Mutating a nanobody against Synergistales acylphosphatase

The target was acylphosphatase from Synergistales: MMPLKEAYVRVSGIVQGVGYRWQAIQKAESLGLKGWIRNRPDGDVDAILQGEETAVMDMIDWMRKGPPHAVVRNVSVQWSFPVNLFEDFRIRGY

The starting nanobody, numbered sequentially along its chain, was: DVQLQASGGGSVQAGGSLRLSCVASQNISNFYAMGWYRQVPGSQRERVALISSDRIDYAGSVEGRFTISRDNAKNSIYLQMNNLKPEDSAVYYCRALSTRSYWGQGTQVTVSS

Computed backbone of the complex, before any changes:
Amino acid sequence: MMPLKEAYVRVSGIVQGVGYRWQAIQKAESLGLKGWIRNRPDGDVDAILQGEETAVMDMIDWMRKGPPHAVVRNVSVQWSFPVNLFEDFRIRGY
Amino acid sequence: DVQLQASGGGSVQAGGSLRLSCVASQNISNFYAMGWYRQVPGSQRERVALISSDRIDYAGSVEGRFTISRDNAKNSIYLQMNNLKPEDSAVYYCRALSTRSYWGQGTQVTVSS
């Protein structure tokens, strides 16, 4: 039984309007992750990833690449202790 | 506050077809996406198909056999399921994806060999 992990991830680059959230939702669900993903007004994408540590790391690795038309310039990761449990993976509004 | 009503499930022999419908209580253009998920007892709910205004995705196990479609005027999405196999047997759930997830009540699909 692996402890639940949580990461806040922020991605910069050409990451909006390229299907990033579309593919991220599908990837996160395939890894069994919960949380959310969001387009920010400044052009970045951010997310909360909650789940098994290896699955969170795999998702972060995918986020460094993004979909084919994305240009990912930077990915920052903040690990935290999960306080609020999520039941699915969804879109968050800003 | 969003209600999704799924219908069209039933029993069919392998190789048969079924068409599922899901009607939303509000304008579906307001959602980021809608889709179909399925679940057998004791397993996780699995994504079958997802549709947005400009994109469609299918699970590999159903690609080429299932077709998702959307009718904004009827606030509905559909799943045409052809060449059904026993492993397609499940409860099928409609989902509307936005800042919240909304789920329909499910409709049973049973495929006998």
């Amino acid at each position: 039984m692996m402890p639940l992990k949580e990461a806040y991830v922020r991605v910069s680059g050409i990451v909006q309007g390229v299907g990033y959230r579309w593919q991220a939702i599908q990837k996160a669900e395939s890894l069994g992750l919960k949380g959310w993903i969001r387009n920010r007004p400044d052009g970045d994408v951010d997310a909360i990833l909650q789940g098994e540590e290896t699955a969170v790391m795999d998702m972060i690795d995918w986020m460094r690449k993004g979909p084919p038309h994305a240009v990912v310039r930077n990915v920052s990761v903040q690990w935290s202790f999960p306080v609020n449990l999520f039941e699915d993976f969804r879109i968050r509004g800003y | 506050d969003v209600q999704l009503q799924a219908s069209g499930g039933g029993s069919v022999q392998a190789g048969g077809s079924l068409r599922l419908s899901c009607v939303a209580s509000q304008n579906i253009s307001n959602f980021y996406a809608m889709g179909w998920y399925r679940q057998v007892p004791g397993s996780q709910r699995e994504r079958v198909a997802l549709i947005s205004s400009d994109r469609i995705d299918y699970a590999g196990s159903v690609e080429g056999r299932f077709t998702i479609s959307r009718d904004n005027a009827k606030n509905s999405i559909y799943l045409q399921m052809n060449n059904l196999k026993p492993e397609d047997s499940a409860v099928y759930y409609c989902r509307a994806l936005s800042t919240r997830s909304y789920w329909g009540q499910g409709t049973q699909v049973t495929v006998s060999s």

All structures here were modeled, and every effect on binding is a prediction rather than a measurement.

1. With Tyr32→Phe in CDR1, the binder was predicted to outbind the starting design. The tyrosine had lain against the target's Arg21, Trp22, Ile25 and Ile91 and hydrogen-bonded to the Trp22 backbone. Phenylalanine gave up that bond but kept the packing, suggesting that this largely greasy site preferred a plain ring. The mutant became the running best.

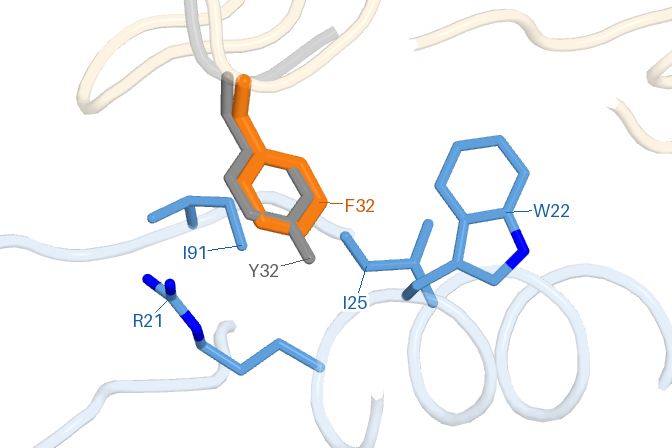
Tyr32→Phe beside target Arg21, Trp22, Ile25 and Ile91, with the old side chain gray, the new one orange and target residues blue. Here and below, any dashes link polar atoms that lie close in one sampled model; the text follows the consensus of the predictions, so the two can differ.

2. Under Phe32→Trp, predicted binding was far worse. No reliable complex emerged, so there were no new contacts to inspect. The indole was probably too large for the space between the target's Trp22, Ile25 and Ile91. Phe32 stayed.

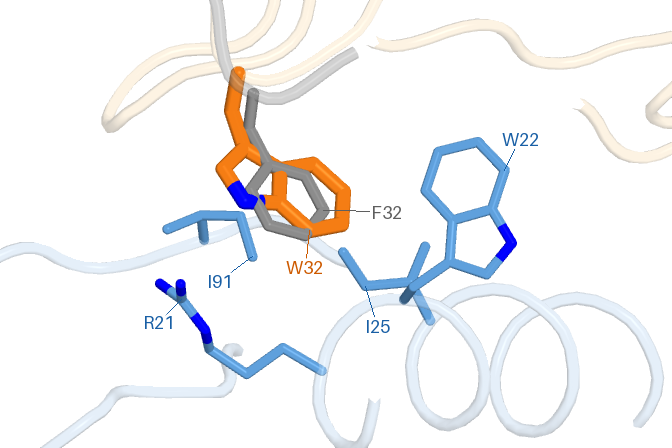
Phe32→Trp with target Arg21, Trp22, Ile25 and Ile91.

3. Asp57→Asn, in CDR2, brought an improvement in modeled binding and was carried forward. Aspartate had only rested against the target's Gln26, whereas asparagine also hydrogen-bonded to it. An amide can both donate and accept, and costs less to desolvate than a carboxylate, which may explain the gain. The binder's Arg95 also settled against target Asp88.

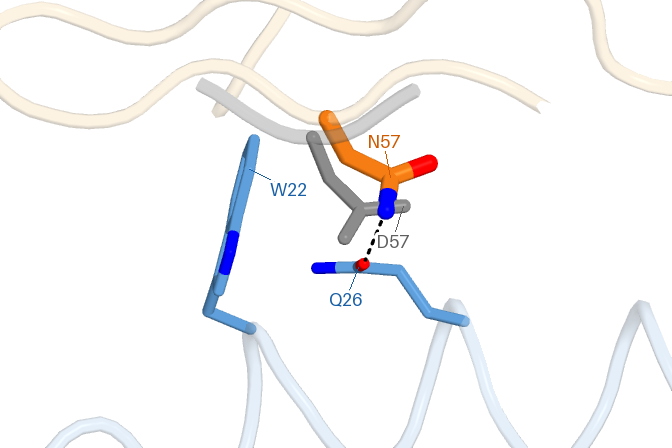
Asp57→Asn with target Trp22 and Gln26.

4. Leu97→Val, in CDR3, was expected to strengthen binding, and it was kept. Leucine had packed against the target's Ile25 and Arg90, while valine only grazed Ile25. Meanwhile, the binder's Ser101 gained a hydrogen bond to Arg90. Perhaps the shorter side chain let the loop sit more comfortably.

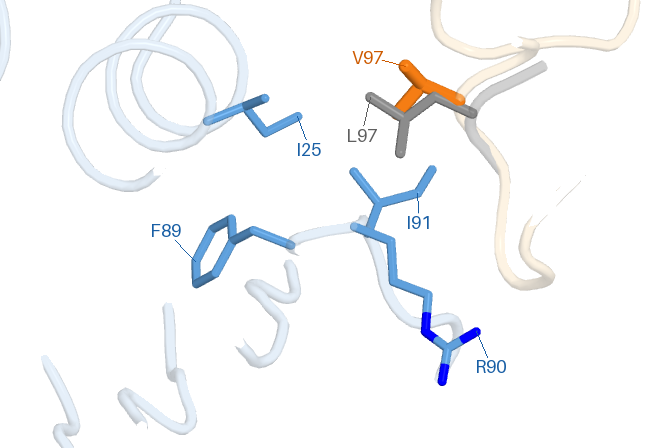
Leu97→Val with target Ile25, Phe89, Arg90 and Ile91.

5. The CDR3 mutation Ser98→Asn underperformed the running best in the prediction and was dropped. Both side chains merely brushed the target's Arg90 and Ile91, so the local contacts explained little. The bond from binder Ser101 to Arg90 disappeared, possibly reflecting a shift in the loop.

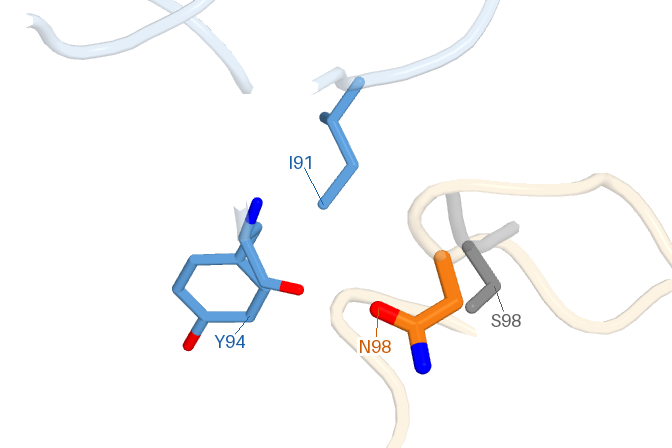
Ser98→Asn with target Ile91 and Tyr94.

6. With Arg55→Gln in CDR2, the binder appeared to match the running best in predicted binding. Both residues lay against the target's Trp22. I would infer that a long side chain sufficed here and the positive charge added little. Arg55 was retained.

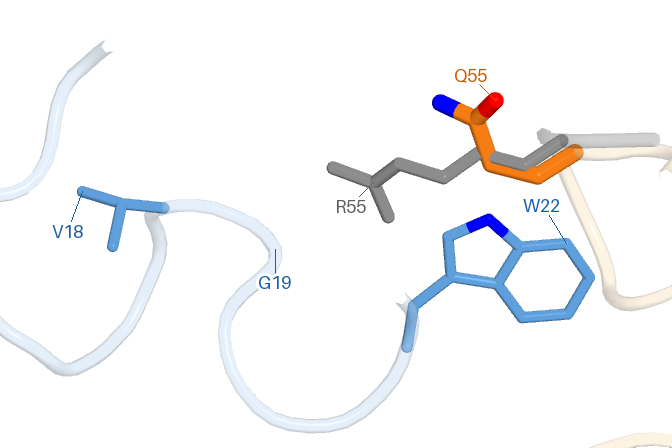
Arg55→Gln with target Val18, Gly19 and Trp22.

7. Under Ser101→Thr, in CDR3, computed binding was worse. Serine had hydrogen-bonded to the target's Asp88 and Arg90. Threonine kept only the Asp88 bond and pressed against that residue, while the binder's Arg95 lost its salt bridge to it. The extra methyl seemed to disturb this polar network, and serine stayed.

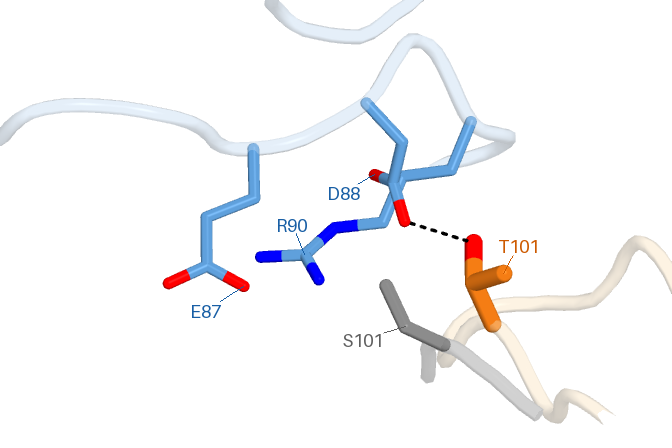
Ser101→Thr with target Glu87, Asp88 and Arg90.

8. Ser52→Thr, in CDR2, produced a steep decline in predicted binding and was discarded. Serine had sat against the target's Trp22, and the mutant could not be docked with confidence. There may have been no room for even one more methyl beside the indole.

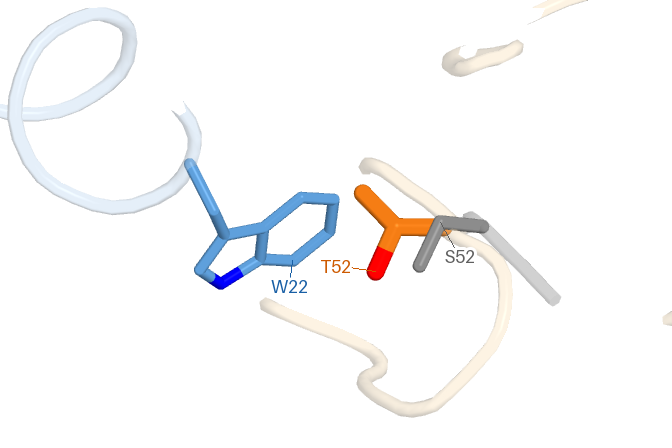
Ser52→Thr, laid onto the earlier design's pose, with target Trp22.

9. Leu50→Arg, also in CDR2, was expected to weaken binding greatly. Leucine had provided a nonpolar contact with the target's Trp22, and with arginine the model found no convincing binding mode. A long, charged side chain was presumably hard to bury there. Leu50 remained.

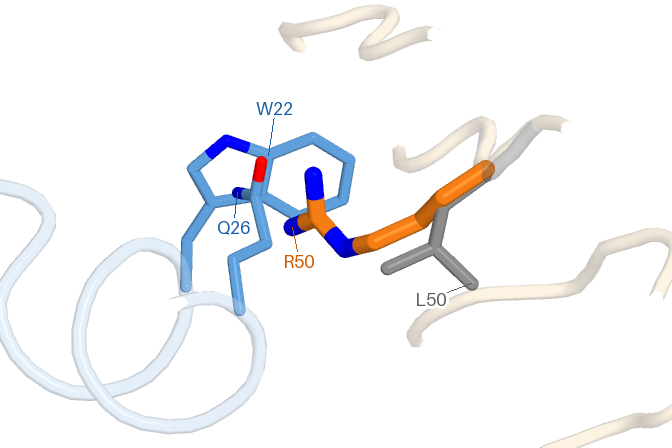
Leu50→Arg, laid onto the earlier design's pose, with target Trp22 and Gln26.

10. With Leu50→Trp, the binder fell far below the running best in the prediction, again without a dependable complex. Hydrophobicity alone was evidently not enough against the target's Trp22. Both replacements were larger than leucine, making crowding a plausible common cause. Leucine was kept.

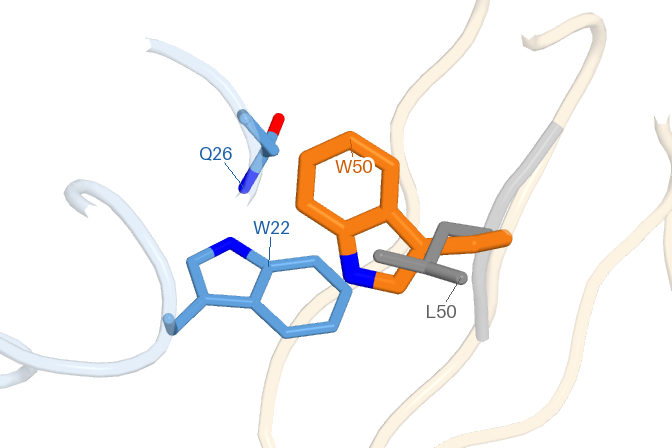
Leu50→Trp, laid onto the earlier design's pose, with target Trp22 and Gln26.

11. Under the reversion Phe32→Tyr, modeled binding was worse. The ring kept the same neighbors and regained its hydrogen bond to the target's Trp22 backbone, while binder Ser101 lost its bond to target Arg90. As in the first trial, the hydroxyl apparently did not repay the cost of accommodating it. Phe32 stayed.

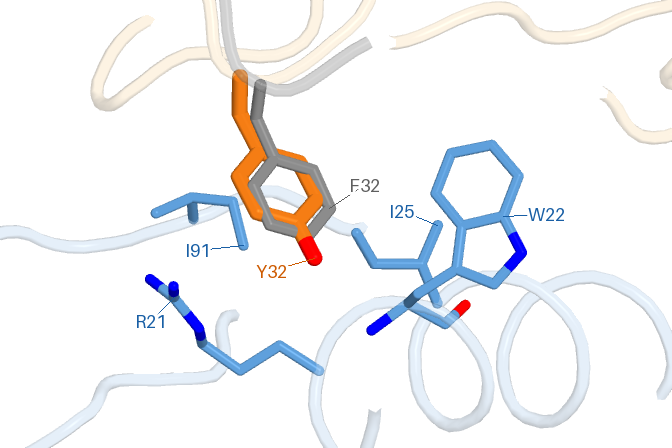
Phe32→Tyr with target Arg21, Trp22, Ile25 and Ile91.

12. Val97→Thr led to a large drop in predicted binding and was not kept. Valine had made only light contact with the target's Ile25, yet its replacement left no trustworthy pose. The two residues are nearly the same shape, so the likely problem was a hydroxyl in a nonpolar spot.

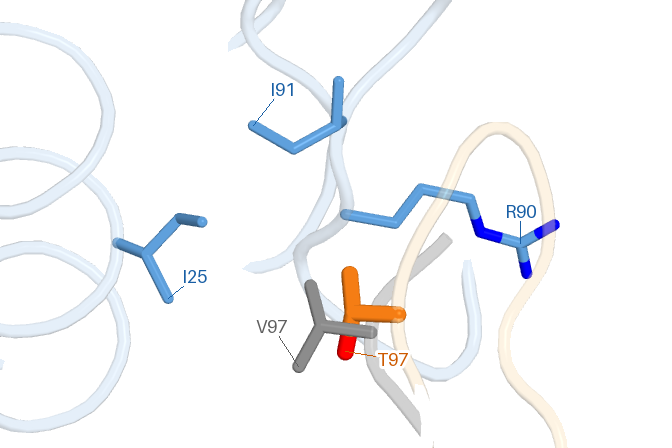
Val97→Thr with target Ile25, Arg90 and Ile91.

13. Thr99→Asp, in CDR3, was expected to strengthen binding and joined the running best. Threonine had simply leaned on the target's Arg92. Aspartate kept that contact and added a main-chain hydrogen bond with Ile91 and a bond to the Gly93 backbone. These probably anchored the loop, although no salt bridge to Arg92 appeared. Binder Ser101 lost its bond to Arg90, so that bond was apparently dispensable.

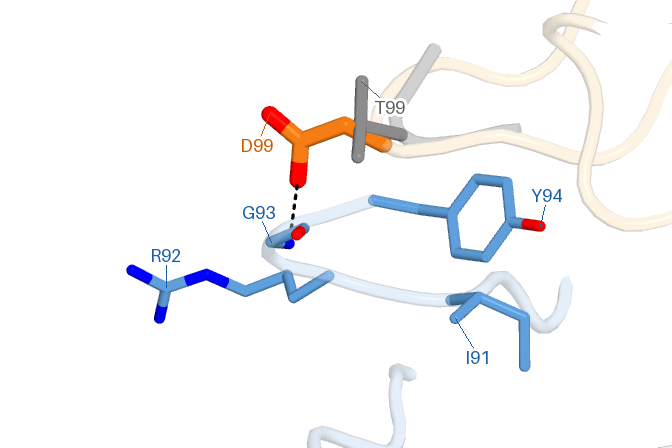
Thr99→Asp with target Ile91, Arg92, Gly93 and Tyr94.

14. With Arg95→Trp in CDR3, predicted binding lagged far behind the running best, and no credible complex formed. Arginine had made salt bridges to the target's Glu29 and Asp88, packed against Asp88 and hydrogen-bonded to the Phe89 backbone. A bulky neutral ring could not supply that charge and probably fitted poorly between the acids. Arg95 stayed.

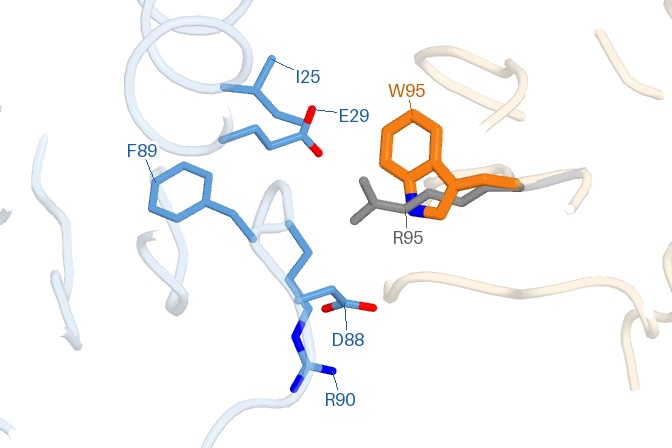
Arg95→Trp, laid onto the earlier design's pose, with target Ile25, Glu29, Asp88, Phe89 and Arg90.

15. Under Arg95→Lys, computed binding was essentially unaffected. Lysine kept the salt bridge to the target's Glu29 but lost the links to Asp88 and Phe89. Elsewhere, binder Asp99 lost its main-chain bond with target Ile91, and binder Trp103 its bond to Asp88. In possible compensation, the binder's Ser101 engaged Asp88 more closely and its Leu50 reached Gln26. Positive charge near Glu29 seemed to be the main requirement. Arginine was retained.

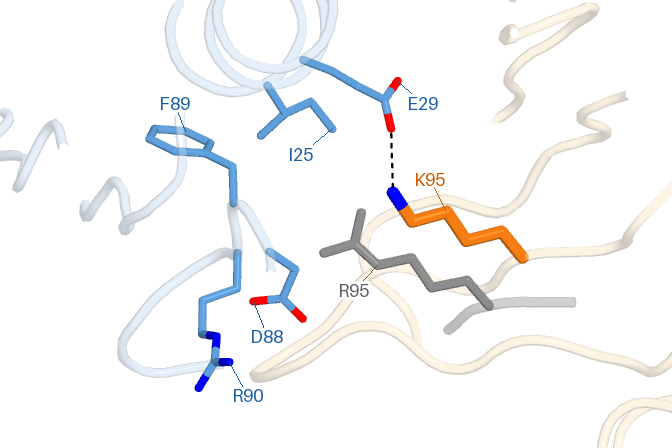
Arg95→Lys with target Ile25, Glu29, Asp88, Phe89 and Arg90.

16. Asp99→Leu caused a sharp decline in predicted binding and was dropped. Leucine still packed on the target's Arg92 and made a backbone hydrogen bond to Arg90, but the bonds to Ile91 and Gly93 vanished. The binder's Ser98 also lost its main-chain pairing with Ile91. Without the carboxylate, the loop seemed to slip out of register.

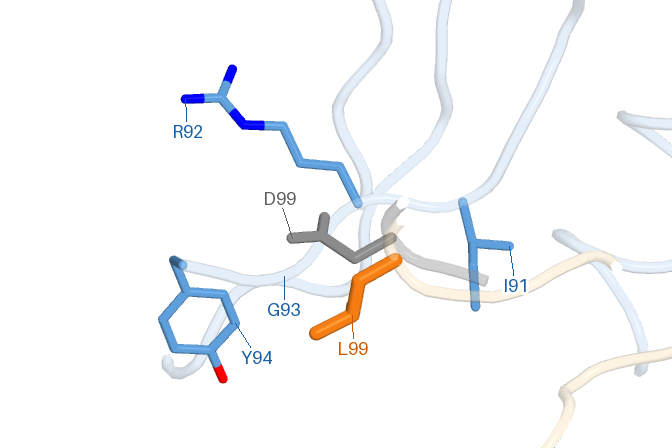
Asp99→Leu with target Ile91, Arg92, Gly93 and Tyr94.

The best design overall carried Tyr32→Phe + Asp57→Asn + Leu97→Val + Thr99→Asp. Its interface was modeled with confidence, and it was predicted to bind far better than the start. Its sequence was: DVQLQASGGGSVQAGGSLRLSCVASQNISNFFAMGWYRQVPGSQRERVALISSDRINYAGSVEGRFTISRDNAKNSIYLQMNNLKPEDSAVYYCRAVSDRSYWGQGTQVTVSS

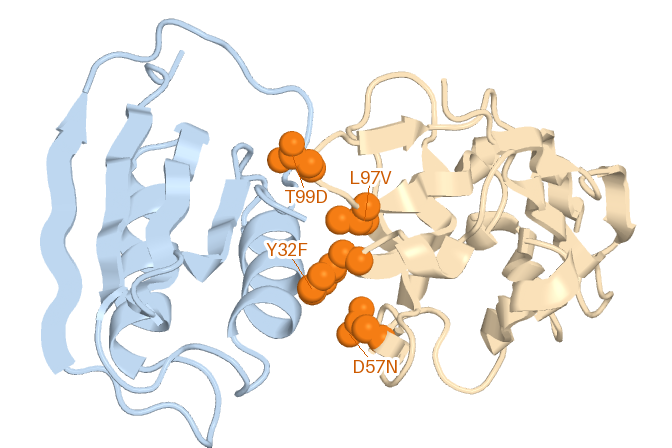
The final complex, with the target pale blue, the binder pale orange and the side chains that differ from the start as orange spheres.

Against the target's helix, the predictions favored closely fitted side chains. Phe32 packed on Arg21, Trp22, Ile91 and Tyr94, while Leu50 and Ser52 flanked Trp22 and a small nonpolar Val97 met Ile25. Binder position 57 did better with an amide for Gln26, and position 55 accepted arginine or glutamine. Framework Tyr37 and Arg47, never varied, bonded to target Glu29.

Toward the target's Glu29 and its C-terminal stretch, the predictions favored a cation at binder position 95, serine at 101 beside Asp88, and Ser98 and Asp99 pairing with the Ile91 backbone, with the aspartate also reaching Gly93. They argued against extra bulk at binder positions 32, 50, 52, 98 and 101, hydroxyls at 32 and 97, and large hydrophobic residues at 95 and 99.